Substitutions in a minibinder against UPF0179 protein Hlac_2319

Target, Hlac_2319 from Halorubrum lacusprofundi: MTTVTLIGTRLADTGREFVYQGESPDCEGCPYRSQCLNLSEGTRYRVTGIRENAQTLDCAVHDAGVRAVEVEPAPVPANVLSKQAYAGGRVSLAGPCPHTECPSHGYCVPDGADFDDERVIDQVLGEPPHDVCALDRDLTLVEFRAEDG

Starting binder, 92 residues: GSYSKKEKARIKKEVAKRHKEIVAKALKKAKTEPMEAVVTDYIVAIMGILQKLPEVFDLKKAKAIVKKYAGKAKTAKDLKKFMRAQSKFINQ

Predicted structure:
């Protein structure tokens, strides 16, 4: 479902993806709050369009201001255990990982990761970008179905 | 630089004219787009102008109107109430 929202000007490019982190404490009392808080915390979004008016509004959080974009919930690319990597399957992420230098870390521990949560695999994407998992996990890159906002 | 009284009056008239155009566009959009989108576009259009003119308009008052109305604007009637409040502020 397409939503119009205000996001930081630096994120306002078609194709940009982000996870909505919720309200910053600095947003208390902001006049534009209802136009920024119309997203679901923890949901990944993709910018699908830029609203016609290029003007930016001042923002306490974003020093370059905010502007209006169109967003939709986005699928979440993630690594899961290979034995669980089936389209239509409901699975959890494999678990936390301390190796932030790993090329796959963001797929193993996506922003807002909840390791108790089960999500539906929309499709299997293939091999993860890492060569060897330091935790000896056998991982497959999948795409979780976009969340209902 | 400060503006003379005559220059401020001229700027207020031009903003009021621009606001009428923005209102007409918002009402047209309300026929075909979700109210949330229309309200957001309206806010960007008018507040983008007003925030650049702090020497002419009391920006705190303009923002207070947005805070009061924007989150409650679910219908075209709500949108019109919001825009009339801003029109009154602009034309004072």
């Amino acid at each position: 479902m397409t939503t119009v929202t205000l996001i930081g000007t630096r994120l306002a490019d078609t194709g940009r993806e982000f996870v909505y982190q919720g309200e910053s404490p600095d947003c208390e009392g902001c006049p534009y709050r209802s136009q920024c808080l119309n997203l679901s915390e923890g949901t990944r979004y993709r910018v699908t369009g830029i609203r016609e008016n290029a003007q930016t509004l001042d923002c306490a959080v974003h020093d370059a201001g905010v502007r209006a974009v169109e967003v939709e919930p986005a699928p979440v690319p993630a690594n899961v255990l290979s034995k669980q990597a089936y389209a239509g399957g409901r699975v959890s992420l494999a678990g936390p990982c301390p190796h932030t230098e790993c090329p796959s870390h963001g797929y193993c521990v996506p922003d807002g990761a909840d390791f108790d949560d089960e999500r539906v695999i929309d499709q299997v994407l293939g091999e993860p970008p890492h060569d060897v998992c330091a935790l000896d996990r056998d991982l497959t890159l999948v795409e979780f179905r976009a969340e209902d906002g | 630089g400060s503006y003379s009284k005559k220059e401020k009056a001229r700027i207020k008239k031009e903003v009021a004219k621009r606001h009428k155009e923005i209102v007409a566009k918002a009402l047209k959009k309300a026929k075909t787009e979700p109210m949330e989108a229309v309200v957001t576009d309206y806010i960007v259009a008018i507040m983008g102008i007003l925030q650049k003119l702090p020497e002419v308009f009391d920006l705190k008052k303009a923002k207070a109107i947005v805070k009061k109305y924007a989150g409650k604007a679910k219908t075209a009637k709500d949108l019109k109430k919001f825009m009339r409040a801003q029109s009154k502020f602009i034309n004072q």

The target site combines nonpolar side chains (V4, L6, P31, Y32, L57) with polar and charged ones (S34, Q35, N38, R51, N53, Q55, D58), mostly on loops. Binder helix 2 runs across it, and helix 3 meets the loop around target P31. All structures and outcomes here are computed, and none has been checked by experiment.

Step 1. V66I enlarges a helix 3 valine that rests on target P31 and Y32. The variant scores level with the starting design, which remains the template. Isoleucine meets the same partners, so its extra carbon seems to add little.

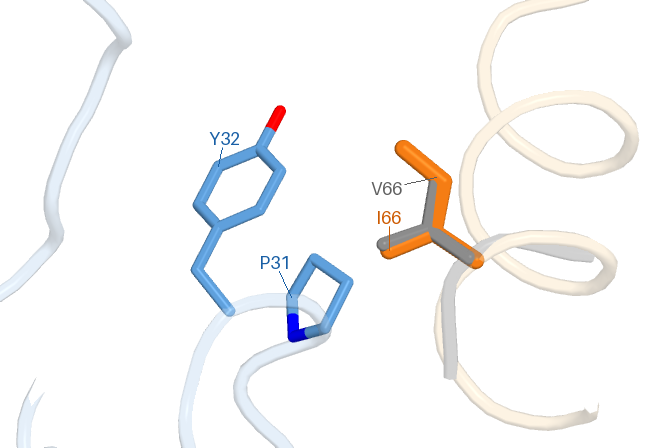
V66I beside target P31 and Y32, with the old side chain gray, the new one orange and target residues blue. Only one of the repeated predictions is pictured each time, with dashes for its possible hydrogen bonds; the text goes by what most predictions agree on, which may be fewer bonds.

Step 2. E36N/I43F/I49T/A70S spans helices 2 and 3. E36 hydrogen-bonds to target N38 and I43 lies against target Y32 and Q35, while I49 grazes target Q55 and A70 grazes target S34 and Q35. No real change is predicted, and the template stays. N36 bonds to target Q35 and the V4 backbone, F43 additionally reaches target L6 and L57, and S70 bonds to target S34 and Q35. Contacts lost at binder K25 and V44 may offset these additions.

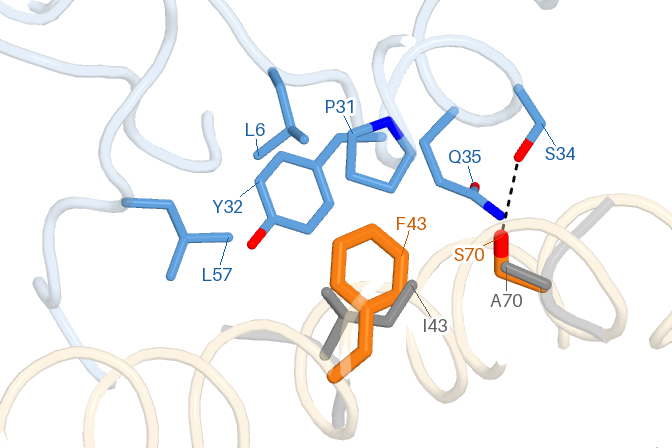
I43F and A70S with target L6, Y32, S34, Q35 and L57.

Step 3. T40I replaces a helix 2 threonine that sits on target V4 and L6 and hydrogen-bonds to Q35. The score hardly moves, so T40 is retained. Isoleucine touches all of these residues but lacks the hydroxyl, apparently trading a polar bond for packing.

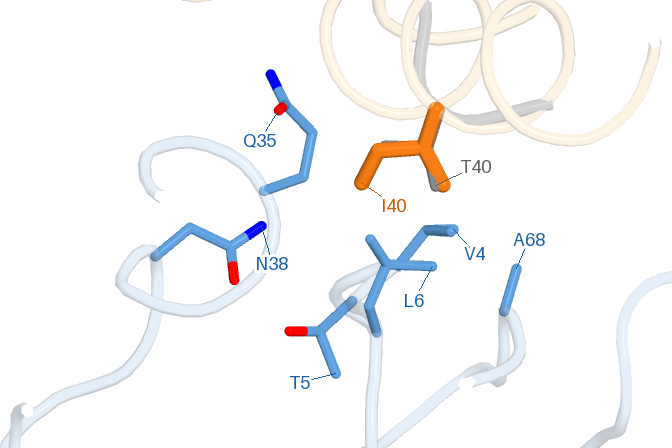
T40I among target V4, L6 and Q35.

Step 4. A45D/K67A alters a helix 2 alanine whose backbone bonds to target Q55 and a helix 3 lysine lying along target G29 and P31. The pair brings a slight predicted gain and becomes the template. D45 only brushes target N53 and Q55, and A67 keeps just P31. These contacts do not explain the gain.

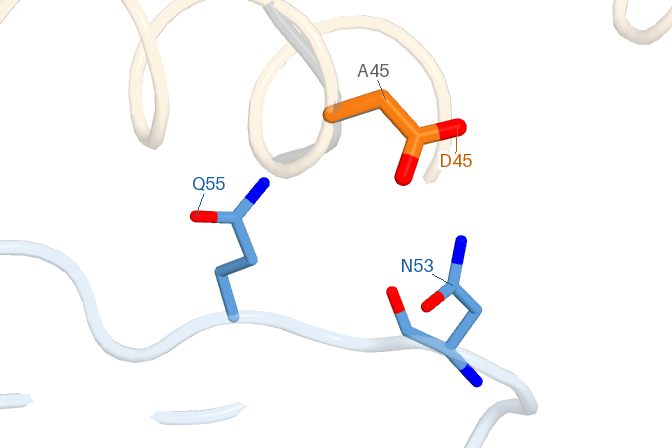
A45D near target N53 and Q55.

Step 5. Q51M replaces a helix 2 glutamine that touches target L57 and bonds to the backbone of target T56 and D58. The substitution is predicted to stabilize the complex and is carried forward. Methionine gives up those bonds but stays on L57, and binder K63 gains a salt bridge to target D58. A nonpolar neighbor may suit the leucine better while leaving D58 accessible to the lysine.

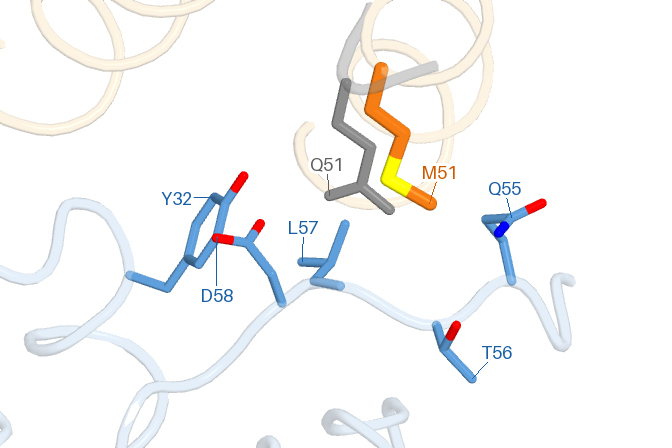
Q51M with target T56, L57 and D58.

Step 6. E36N/T40I revisits the helix 2 residues that bond to target N38 and Q35, respectively. The result is a near tie, leaving the template unchanged. N36 bonds to the backbone of target V4, and I40 covers target V4, T5, L6 and Q35. Broader packing again seems only to compensate for lost polar contacts.

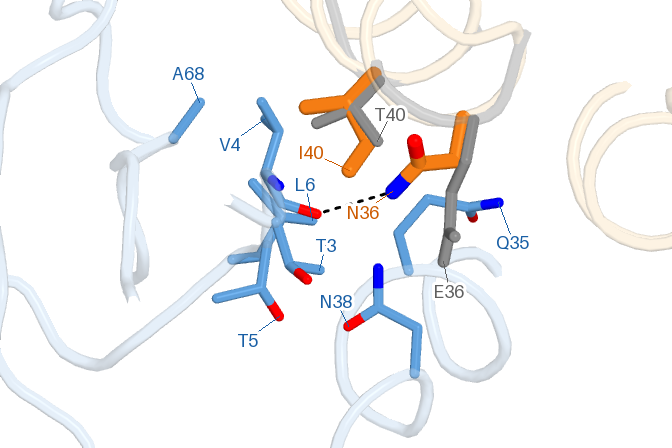
E36N and T40I with target V4, T5, L6, Q35 and N38.

Step 7. I43L/M47F/A67M/A70N changes helices 2 and 3 together. I43 contacts target Y32 and Q35, and A67 target P31; M47 is only loosely against target Y32 and L57, as is A70 against S34 and Q35. The variant scores below the template and is dropped. L43 loses target Y32, which F47 now touches. M67 reaches target G29 as well as P31, and N70 bonds to target Q35 and the P31 backbone. Binder E36, T40 and K52 all lose hydrogen bonds, a plausible cost that cannot be assigned to one substitution.

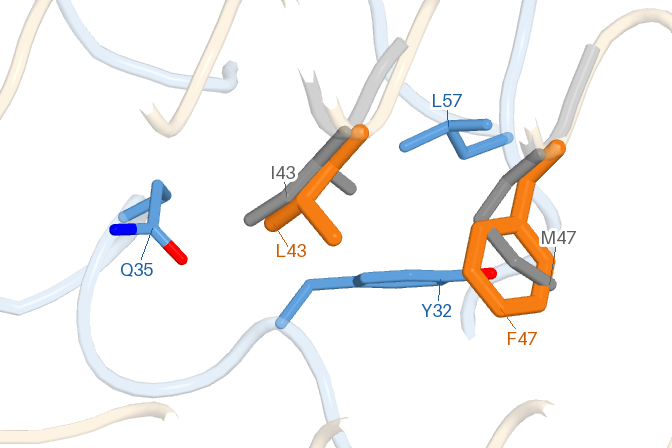
I43L and M47F with target Y32, Q35 and L57.

Step 8. E36N/V39T/K61E/A67K involves the same helices. E36 bonds to target N38, V39 skims target Q35, K61 has no lasting partner, and A67 touches target P31. Slightly superior by the score, this set becomes the template. N36 keeps the N38 bond with a neutral amide, and the restored K67 regains target G29, while T39 and E61 add no contacts. Either interface change might help, but neither is isolated.

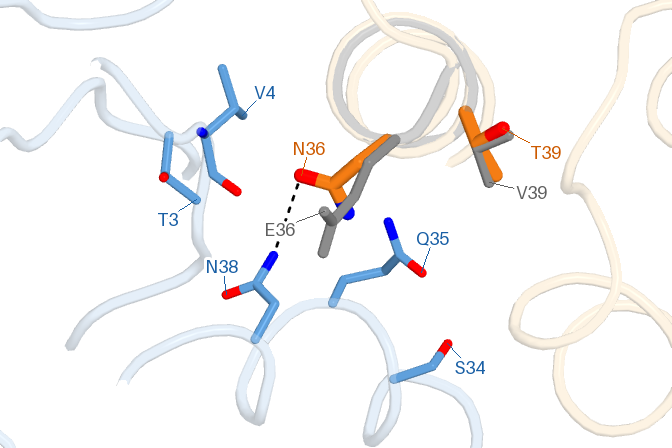
E36N and V39T near target V4, Q35 and N38.

Step 9. T40I returns on the new template, where threonine still contacts target V4 and L6 and bonds to Q35. A predicted loss follows, and T40 stays. I40 lies on target V4, T5 and Q35 without the hydrogen bond, and the bonds from binder N36 to target N38 and binder G71 to target S34 disappear. Since isoleucine is tolerated in steps 3 and 6, its cost probably depends on the surrounding residues.

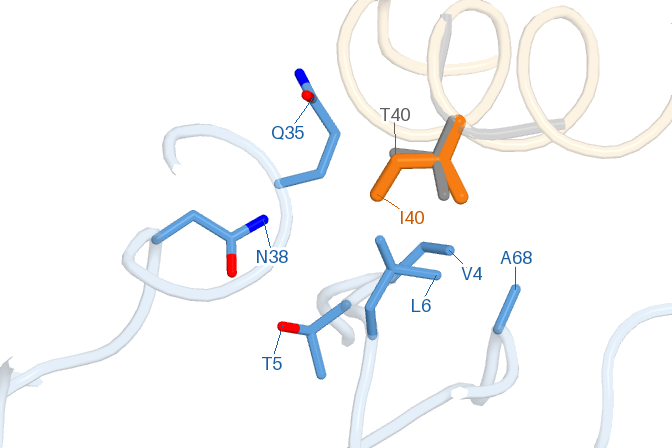
T40I with target V4, T5, L6, Q35 and N38.

Step 10. K8R/N36E changes a helix 1 lysine with no regular target contact and the asparagine bonded to target N38. The pair is predicted to destabilize the complex greatly and is discarded. The binder can no longer be placed reliably. Position 36 is the likelier cause because it faces the target, yet earlier templates accommodate glutamate there, so the size of the loss is unexplained.

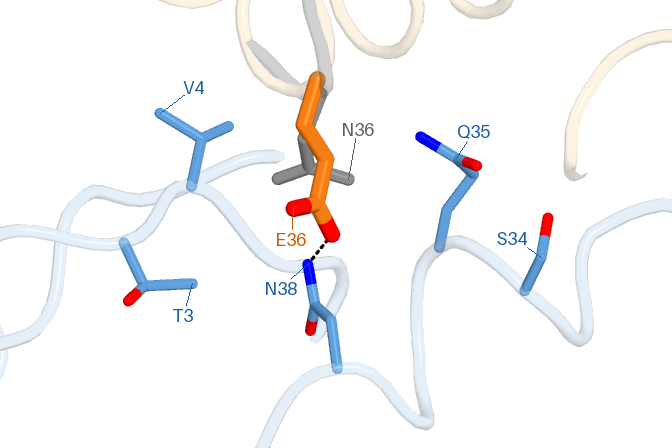
N36E with target V4, Q35 and N38.

Step 11. K63N/K67H replaces helix 3 lysines that both rest on target P31; K63 also pairs with target D58, and K67 touches target G29. This variant scores far below the template and is not kept. The new residues preserve the packing, but the D58 salt bridge is gone, and new bridges from binder K25 and K29 to target E52 do not make up the difference. Losing positive charge near D58 may be responsible, although H67 could contribute.

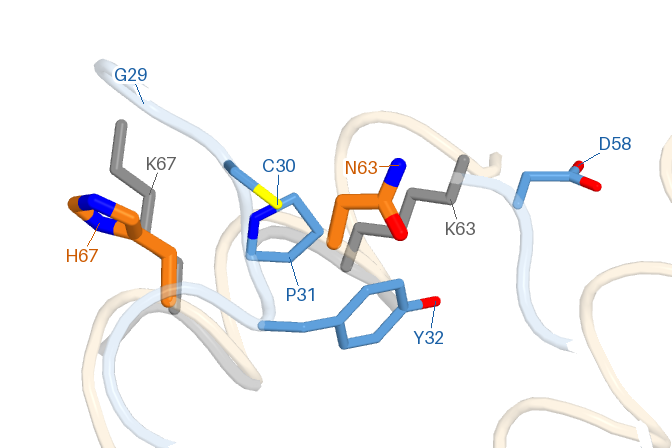
K63N and K67H with target G29, P31 and D58.

Step 12. E33W/N36K/V44A/A70Q affects a loop and both main interface helices. E33 forms a salt bridge with target R51, N36 bonds to target N38, V44 nestles against target N53, Q55 and L57, and A70 grazes target S34 and Q35. The predicted loss is large, and the template stands. The modelled pose is too uncertain to read contacts from. Removing a charge pair and central packing together is a possible cause.

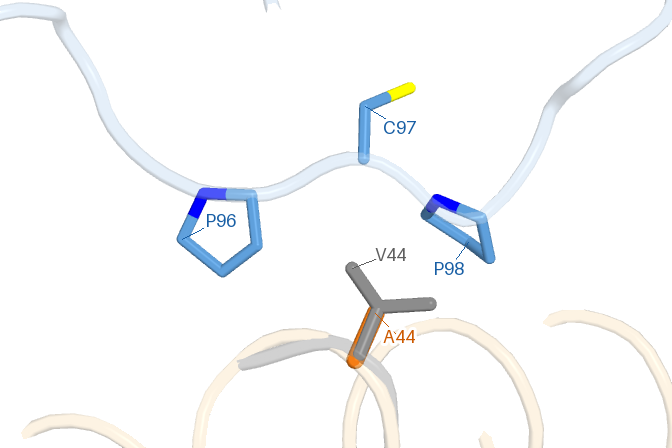
V44A, with the old binder laid onto the new pose, and target P96, C97 and P98.

Step 13. P34T/T39V/D45A/M51Q combines a loop substitution with reversions in helix 2. P34 has no steady partner, T39 skims target Q35, D45 by now hydrogen-bonds to target N53, and M51 rests on target L57. The prediction is essentially unchanged, as is the template. The A45 backbone bonds to target Q55, and Q51 to the target T56 and D58 backbone. Binder K63 loses its salt bridge, perhaps balanced by new contacts from binder K25 to target E52 and binder N36 to target V4.

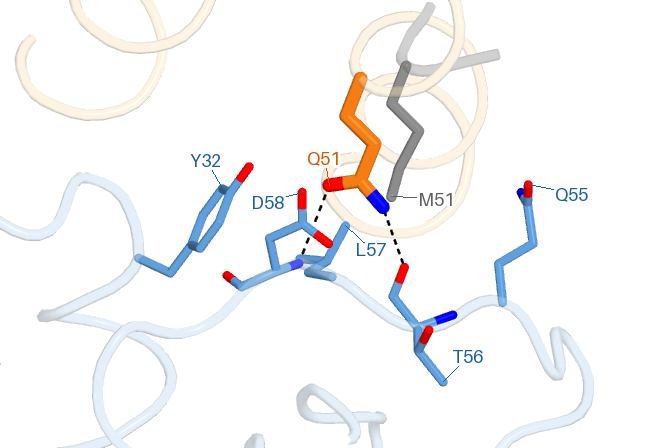
M51Q with target T56, L57 and D58.

Step 14. D45A/M51Q reverts only the residues contacting target N53 and L57. It is inferior by the score and is set aside. A45 and Q51 recover their original bonds, but the links from binder K63 to target D58 and binder N36 to target N38 are lost. This agrees with step 5 in favoring methionine, though step 13 suggests that P34T/T39V can offset the reversions.

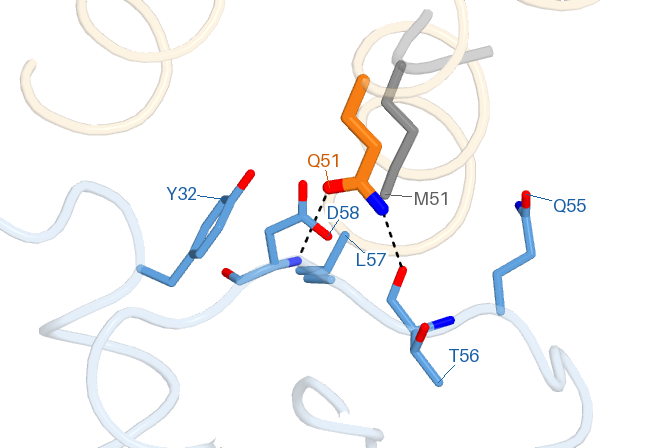
M51Q beside target Q55, T56, L57 and D58.

The best design is the step 8 template, which carries E36N/V39T/A45D/Q51M/K61E. It scores far above the start, with moderate confidence in its predicted interface.

Final binder: GSYSKKEKARIKKEVAKRHKEIVAKALKKAKTEPMNAVTTDYIVDIMGILMKLPEVFDLKEAKAIVKKYAGKAKTAKDLKKFMRAQSKFINQ

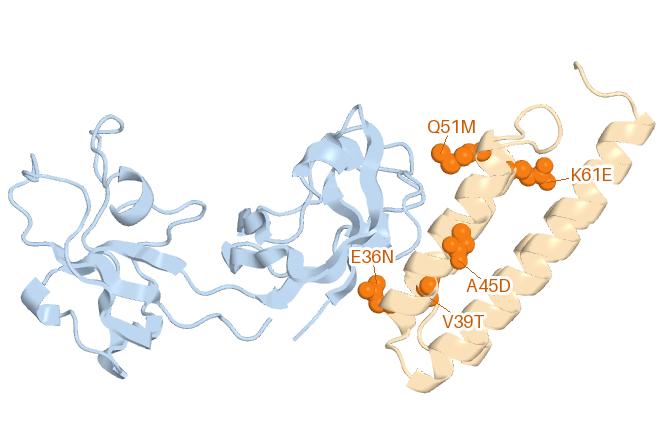
The final complex, with the target pale blue, the binder pale orange and side chains that differ from the start as orange spheres.

The predictions favor a nonpolar face on binder helix 2: A37 on target V4, I43 on Y32, and V44 and M51 on L57. Methionine at 51 has the most direct support. Around this face, the favored design places binder N36, T40, D45 and K52 in hydrogen bonds with target N38, Q35, N53 and Q55, respectively, and the acidic binder residues E33 and D41 beside target R51. On helix 3, V66 and the lysines at 63 and 67 cover target P31, with K63 also pairing with target D58.

Extra bulk at binder positions 40, 43 or 66 brings no predicted benefit in the variants tried. The predictions most strongly disfavor K63N/K67H, K8R/N36E and the set that removes E33 and V44, although no single substitution within them can be blamed.